# A nanobody against a STAS/SEC14 domain-containing protein

Our target is a STAS/SEC14 domain-containing protein from Hyphomicrobiales.

Target sequence: MSLHLQSVRVKTGSHDTEGLLIFADDLLVAVLVRLSDDHEEDAGKWFLEAGFDGADDPVQPKFVDLDEAQAWIYRRLGGH

Starting nanobody, numbered sequentially: QVQLQESGGGLVQPGGSLRLSCAASGRLFNLYVMSWFRQAPGKEREFVAVAIKPRMREFYADSVQGRFTVSRDDAKNTVYLQMNSLKPEDTAVYYCAIQRPTSSGGFKLYWGQGTQVTVSS

This is the structural model for those sequences.
């Protein structure tokens, strides 16, 4: 299993306009949105907007960078 | 248990438009993610657009943003791709894909047969 990251734009009317789709082989497993300056201390972090196939959490974590996000997603999909 | 049928492909001049359709049939529930991919000869399959339920979020590859629009008609279990301002580099076979949860907790991906889009003057 390998993760593929696809850059996208989020068109929601908010300042959170940068998005990332994460695929495992062709299956969409996560949607991340980069938090804008409106989020103060969390600005620039990656928010888990949606998760599938076990890459989900009711709390919806915020990741400081994409390395952290990918490690978290990989662990949730692999169960290790 | 899910069959997908694409239609609407064809030959069009640069700057033209086409509308692709993908009708789903079979056991049609939990169709949360409906996507379009494309593959040009000699290239890897690439993401084009996705429509996600329940809130109807739409995301696009940078190369098609502003030119293509994905939409869903859930009453007909159909996803559409409106392609405007077409360029020769949009020439590809376009595939519809749907992913559904399985009873074992994972997801399964279903693919259509593809429809050819050719942009040439």
């Amino acid at each position: 299993m390998s993760l593929h990251l696809q850059s996208v734009r989020v068109k929601t009317g908010s300042h959170d306009t940068e998005g990332l789709l994460i695929f495992a082989d062709d299956l969409l497993v996560a949607v991340l949105v980069r938090l804008s300056d409106d989020h103060e201390e969390d600005a620039g972090k990656w928010f888990l907007e949606a998760g599938f196939d076990g890459a989900d959490d009711p709390v919806q974590p915020k990741f400081v960078d994409l390395d952290e996000a990918q490690a978290w997603i990989y662990r949730r999909l692999g169960g290790h | 248990q899910v069959q997908l049928q694409e239609s609407g492909g064809g030959l069009v001049q640069p700057g033209g438009s086409l509308r692709l359709s993908c009708a789903a049939s079979g056991r049609l529930f939990n169709l949360y993610v409906m996507s379009w991919f494309r593959q040009a000869p000699g290239k890897e399959r690439e993401f084009v657009a996705v429509a996600i339920k329940p809130r109807m979020r739409e995301f696009y590859a940078d190369s098609v943003q502003g030119r293509f629009t994905v939409s869903r008609d859930d009453a007909k279990n159909t996803v559409y791709l409106q392609m405007n301002s077409l360029k020769p580099e949009d020439t590809a076979v376009y595939y519809c894909a749907i992913q559904r949860p399985t009873s074992s907790g994972g997801f399964k991906l279903y693919w259509g047969q593809g429809t050819q889009v050719t942009v040439s003057s």

Every structure and binding effect here is computed, and none is measured.

## G105→R/G106→S/L109→K

G105→R/G106→S/L109→K likely makes a much looser binder than the parent, our best design so far. In the parent, both CDR3 glycines brush target D53, and L109 rests against target D26. Positive charges might seem to suit those aspartates, but the variant has no reliable docking, so we cannot read its contacts.

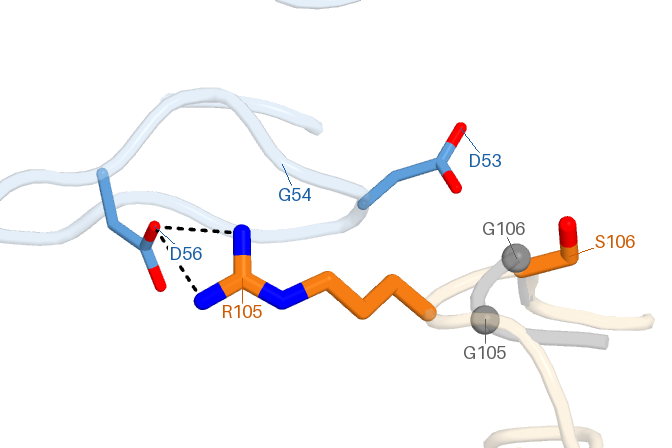
G105→R/G106→S near target D53, G54 and D56, with old side chains gray, new ones orange and target residues blue. In every panel, a dashed line is a polar contact in that particular model; the description keeps to bonds found in a majority of the models.

## I52→Y/Q99→L/L109→D

Once we make I52→Y/Q99→L/L109→D, the predicted interaction is badly undermined. The binder's Q99 lies against target L27 and L28 and hydrogen-bonds to the L28 backbone, which a leucine side chain cannot do. Tyrosine adds bulk near target F52, and aspartate brings like charge toward target D26. Any of these could matter, as the variant's placement is uncertain.

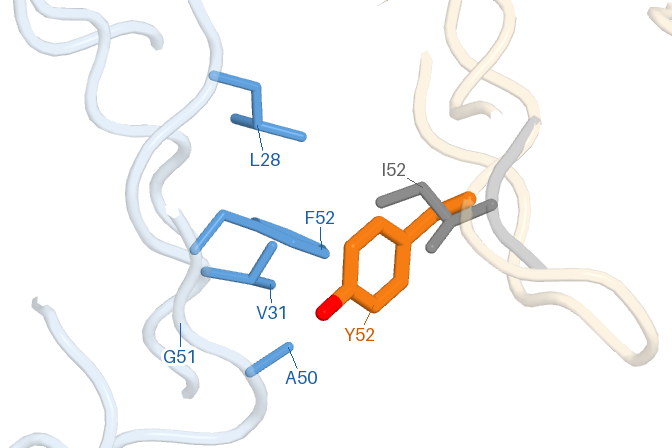
I52→Y overlaid on the parent's pose, near target L28, V31 and F52.

## V33→S/F59→Y/F107→W/L109→T

With V33→S/F59→Y/F107→W/L109→T, predicted binding appears greatly diminished, and no dependable pose emerges. In the parent, V33 meets target L28 and F52, F59 covers target V8, V10, L21 and V31, and F107 lies on target L27, F52 and D53. These surfaces are mostly greasy, so new hydroxyls at binder positions 33 and 59 may be costly to bury.

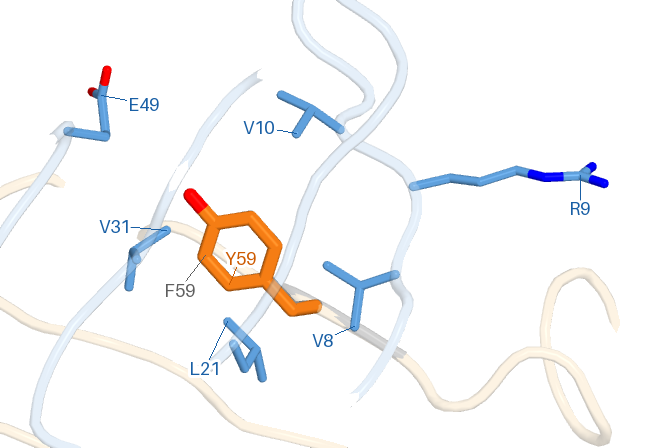
F59→Y overlaid on the parent's pose, near target V8, V10, L21 and V31.

## I52→M/G105→Y

The prediction places I52→M/G105→Y below the parent. The binder's I52 only grazes target L28, V31 and F52, and G105 only grazes target D53. Such light contacts don't explain the loss, and the variant's pose is unresolved.

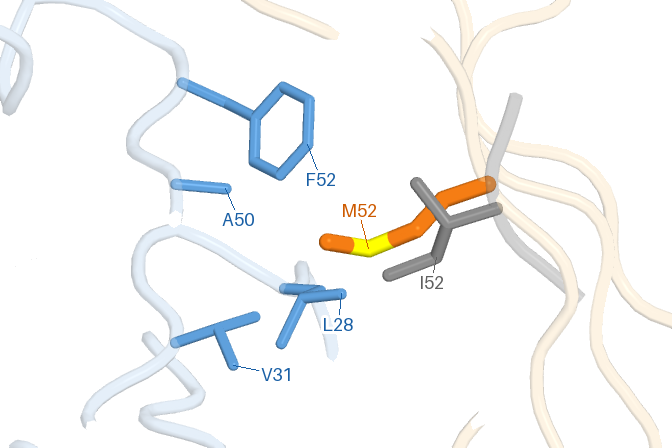
I52→M near target L28, V31 and F52.

## I52→P/R57→Y/G105→A

I52→P/R57→Y/G105→A is predicted to destabilize the complex severely. Tyrosine cannot keep the salt bridge from binder R57 to target E49, while the proline and alanine both restrict the backbone. Without a trustworthy model, we cannot separate these effects.

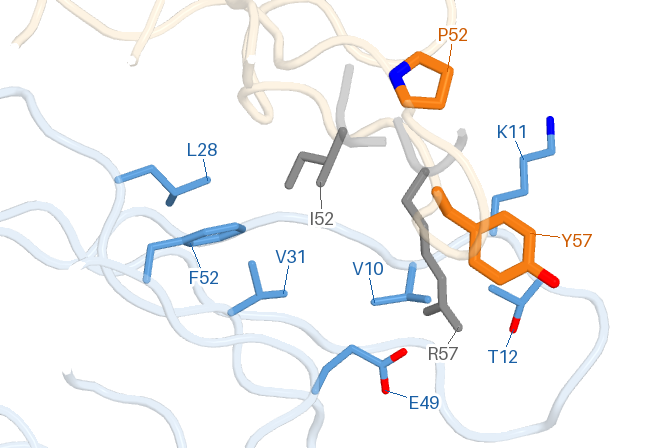
R57→Y and I52→P overlaid on the parent's pose, near target V10, E49 and F52.

## R57→N/Q99→I/G105→H/L109→D

For R57→N/Q99→I/G105→H/L109→D, expected affinity goes sharply down, and the docking is again uncertain. The swaps remove the side chains that bond to target E49 and the target L28 backbone, and once more put an acid where the parent meets target D26. These liabilities may add up.

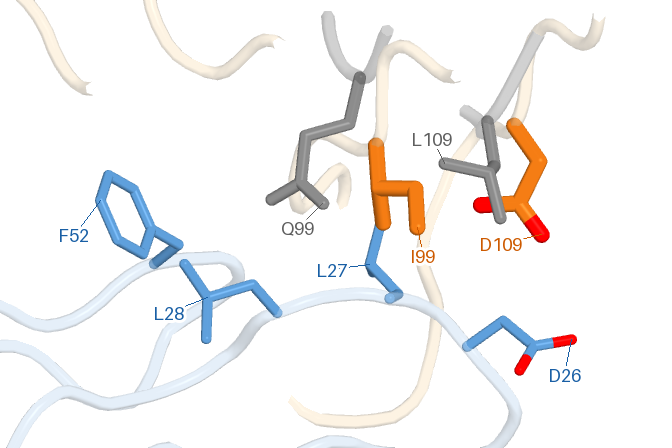
Q99→I and L109→D overlaid on the parent's pose, near target D26, L27 and L28.

## F59→H/Q99→R/G105→N/F107→I

F59→H/Q99→R/G105→N/F107→I likely binds far more loosely than the parent. Histidine is a polar substitute for the binder's F59, arginine brings charge toward two target leucines, and isoleucine removes the ring beside target F52. Poorer hydrophobic packing is plausible, though we have no credible pose to check.

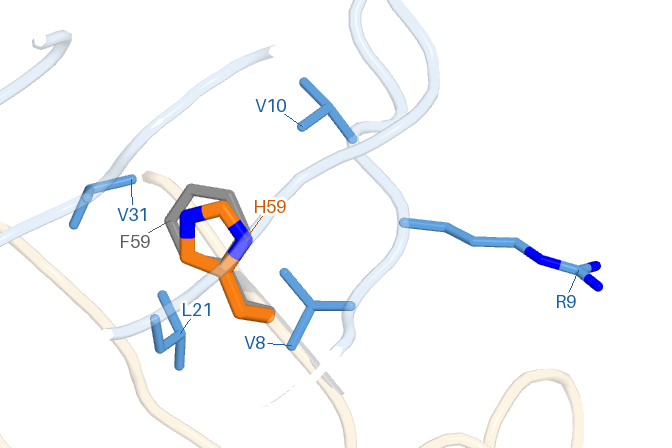
F59→H overlaid on the parent's pose, near target V8, V10, L21 and V31.

## R57→L/L109→V

Once R57→L/L109→V is made, the modelled interaction is strengthened, and we have a new parent. In CDR2, L57 now lies against target E49, and the salt bridge passes to the binder's R55. V109 touches target L27 as well as D26, and framework W111 gains a hydrogen bond to that aspartate. The pair seems to add packing while a neighbour takes over the charge pairing.

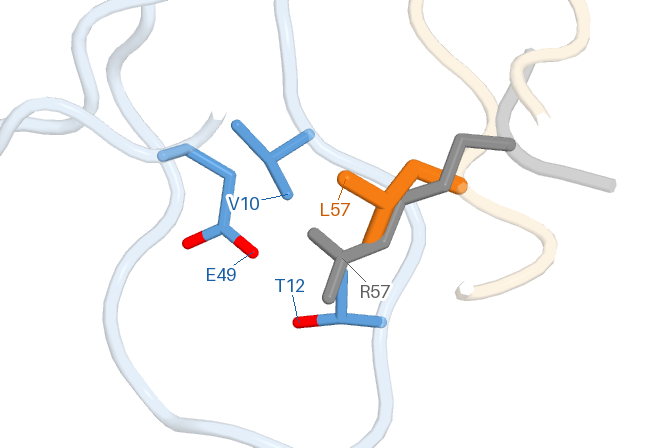
R57→L near target V10, T12 and E49.

## Y32→P/E58→T/T102→D/F107→Y

In the presence of Y32→P/E58→T/T102→D/F107→Y, computed binding appears enhanced, so all four swaps carry forward. Y107 keeps the phenylalanine's contacts with target L27, F52 and D53, including its backbone hydrogen bond to D53. P32 still just skims target F52, while T58 and D102 make no lasting contact. The binder's Y60 even loses a backbone bond to target R9, so the contacts don't explain this gain.

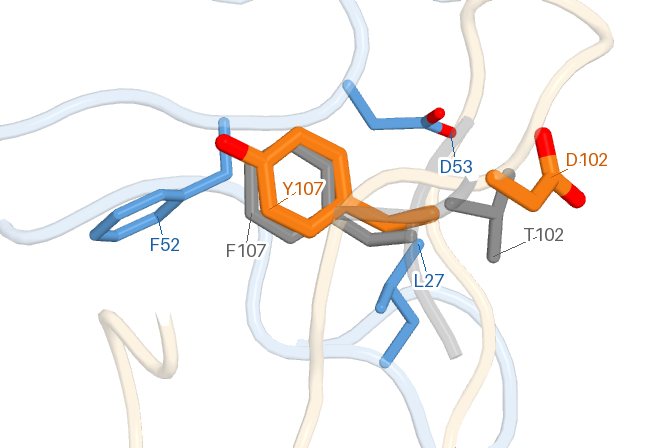
F107→Y and T102→D, with target L27, F52 and D53.

## L57→E/Y107→W

L57→E/Y107→W comes out about level with the parent in the prediction, and the parent stays. E57 still touches target E49, despite their like charges. W107 covers the same three target residues as tyrosine but loses the backbone bond to D53. Binder V33 also loses target L28, and W111 its hydrogen bond to target D26. Perhaps the larger ring compensates, but neither swap is tested alone.

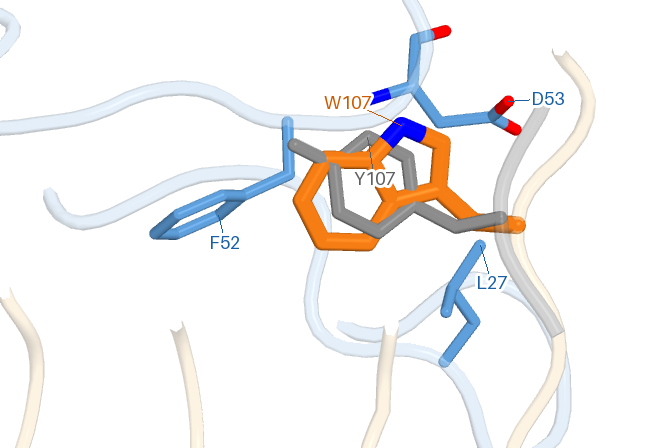
Y107→W near target L27, F52 and D53.

## R55→K/R100→D/G106→K

R55→K/R100→D/G106→K is predicted to stabilize the complex, and it becomes the parent. By now R55 has no persistent contact, whereas K55 forms a salt bridge with target E49 and a hydrogen bond to its backbone. K106 reaches target D53, which glycine only brushed, and makes a second salt bridge. D100 stays out of contact. Pairing lysines with target acids is a plausible source of the gain.

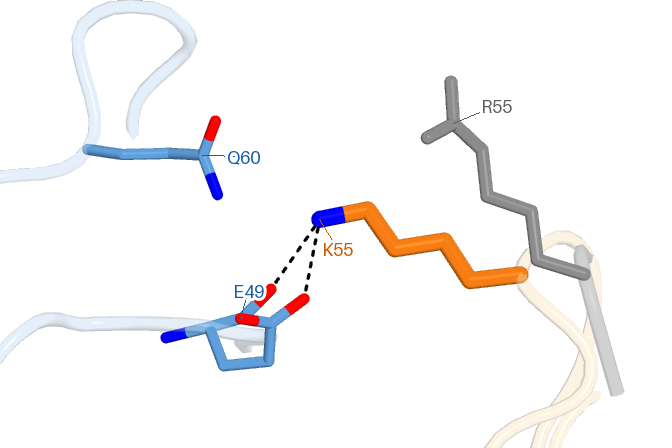
R55→K near target E49 and Q60.

## P32→A/I52→L/G105→S/V109→M

With P32→A/I52→L/G105→S/V109→M, predicted affinity falls steeply. A32 keeps the contact that proline now makes with target F52, and S105 still skims target D53. Binder residue 52 shifts from target L28 to F52, while M109 holds target L27 but loses D26. These modest changes don't readily account for so large a drop.

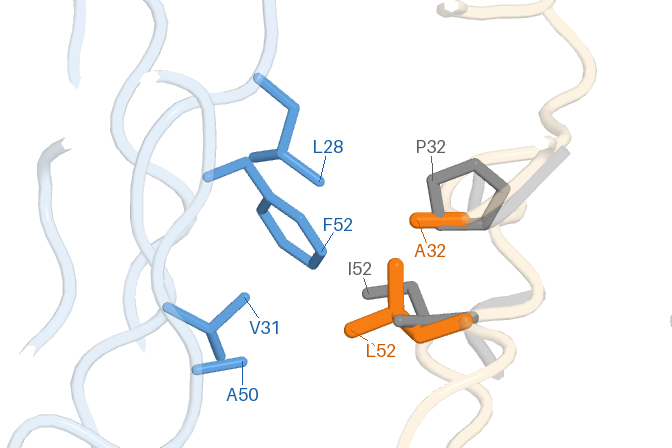
I52→L and P32→A near target L28, V31 and F52.

## V50→D/L57→I/F59→Y/K106→S

V50→D/L57→I/F59→Y/K106→S likely gives a far looser binder, with no convincing pose. The binder's V50 and F59 both sit by target L21, so an acid and a hydroxyl may be entering one hydrophobic patch. Serine also cannot keep K106's salt bridge to target D53.

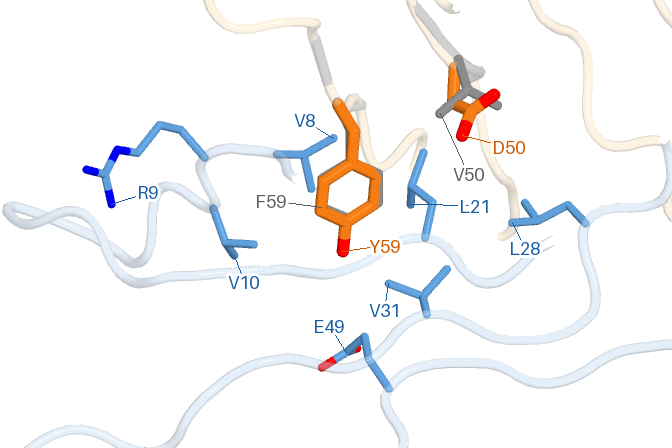
F59→Y and V50→D overlaid on the parent's pose, near target V8, V10, L21 and V31.

## F59→N/G105→Y/Y107→F

Once F59→N/G105→Y/Y107→F is made, the computed interaction is heavily undermined and the docking becomes unreliable. Phenylalanine at binder position 107 makes the same contacts as tyrosine in earlier parents, so suspicion falls on the other swaps. Asparagine is small and polar for the target valines under F59, and tyrosine may strain a loop that has glycine at 105.

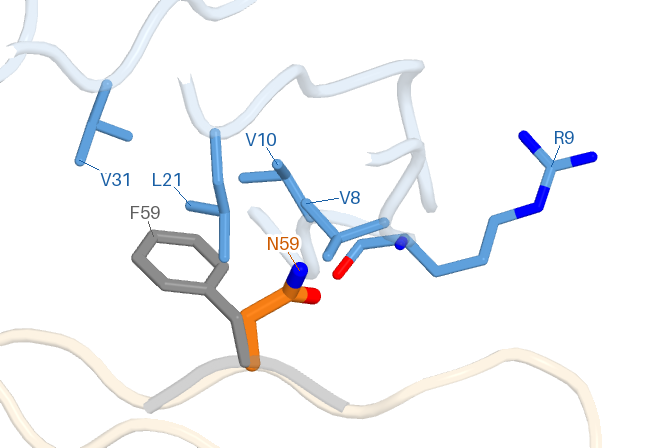
F59→N overlaid on the parent's pose, near target V8, V10, L21 and V31.

## V33→I/G105→V/Y107→S/V109→T

With V33→I/G105→V/Y107→S/V109→T, modelled binding appears diminished. I33 keeps target L28 and F52, while V105 drifts out of contact. S107 hydrogen-bonds to target D53 but loses F52, and T109 trades packing for a bond to the target D26 backbone. Two salt bridges also go, binder R45 to D26 and binder K106 to D53. The new hydrogen bonds apparently don't repay these losses.

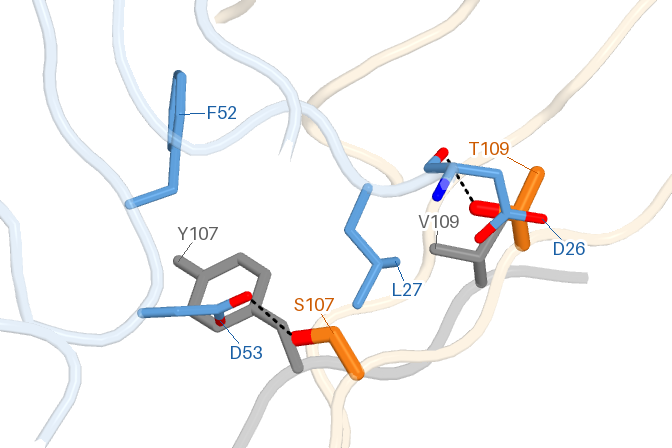
Y107→S and V109→T near target D26, L27, F52 and D53.

## P32→V/V33→I/K106→E/Y107→R

The calculation puts P32→V/V33→I/K106→E/Y107→R far below the parent. E106 loses the salt bridge to target D53, as we might expect from reversing the charge. R107 loses target F52 and the backbone bond to D53, and V32 only grazes F52. I33 keeps its partners, and binder D62 newly touches target R9. A weaker hold around target F52 and D53 may explain the result.

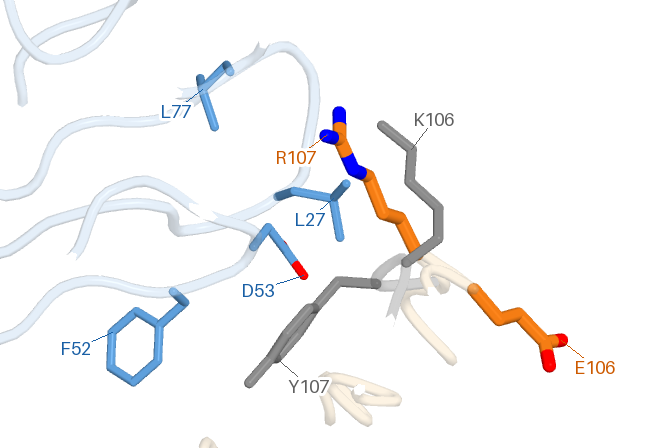
Y107→R and K106→E near target L27, F52 and D53.

## L28→T/I52→L/P54→G/P101→V

L28→T/I52→L/P54→G/P101→V is predicted to stabilize the complex, and all four swaps are kept. The binder's T28, G54 and V101 make no lasting contact, but L52 moves from target L28 to V31. Binder V50 now meets target L21, and L57 adds target V10 and T12. In exchange, F59 loses target L21, and both the K106 salt bridge and the Y107 backbone bond to target D53 disappear.

Removing two prolines may let the loops settle differently. I52→L also appears in a much poorer variant, so we cannot credit it alone.

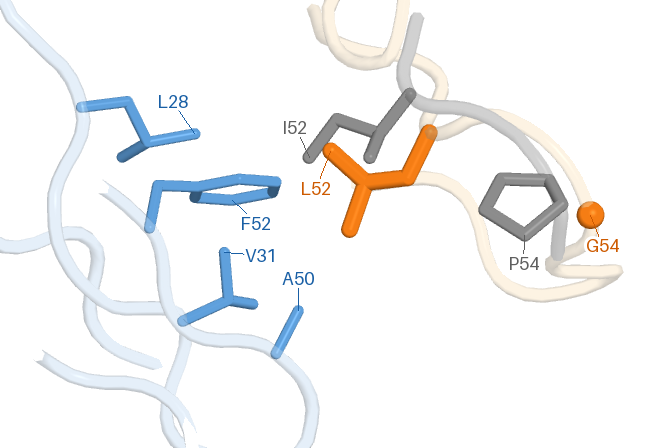
I52→L and P54→G, with target L28, V31 and F52.

## What the predictions favor

That variant is our best overall, with a confidently modelled interface and predicted binding far better than the start.

Final sequence: QVQLQESGGGLVQPGGSLRLSCAASGRTFNLPVMSWFRQAPGKEREFVAVALKGKMLTFYADSVQGRFTVSRDDAKNTVYLQMNSLKPEDTAVYYCAIQDVDSSGKYKVYWGQGTQVTVSS

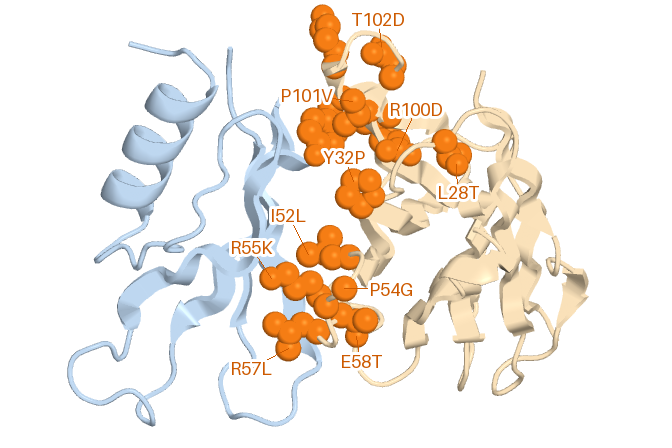
The final complex, with the target pale blue, the binder pale orange and side chains that differ from the start as orange spheres.

The predictions favor hydrophobic cover for the target's strands. Binder F47, V50, L52, L57 and F59 share the surface formed by target V8, V10, L21 and V31, and binder F37 meets target F23. Alongside, the binder's T58 and Y60 pair backbone to backbone with target K11 and R9.

Around target L27, L28 and F52, they favor a small hydrophobic residue at binder position 33, glutamine at 99 for its hydrogen bond, and an aromatic ring at 107, where phenylalanine, tyrosine and tryptophan all appear workable. Valine at 109 and W111 attend to target D26. Lysine at 55 suits target E49, while the salt bridge from 106 to target D53 seems dispensable.

As for what to avoid, every variant that makes binder position 59 more polar, replaces Q99 or G105, removes the ring at 107, or puts a polar residue at 109 is predicted to bind worse. Those swaps always come with others, so treat each as a warning whose individual cost is unknown.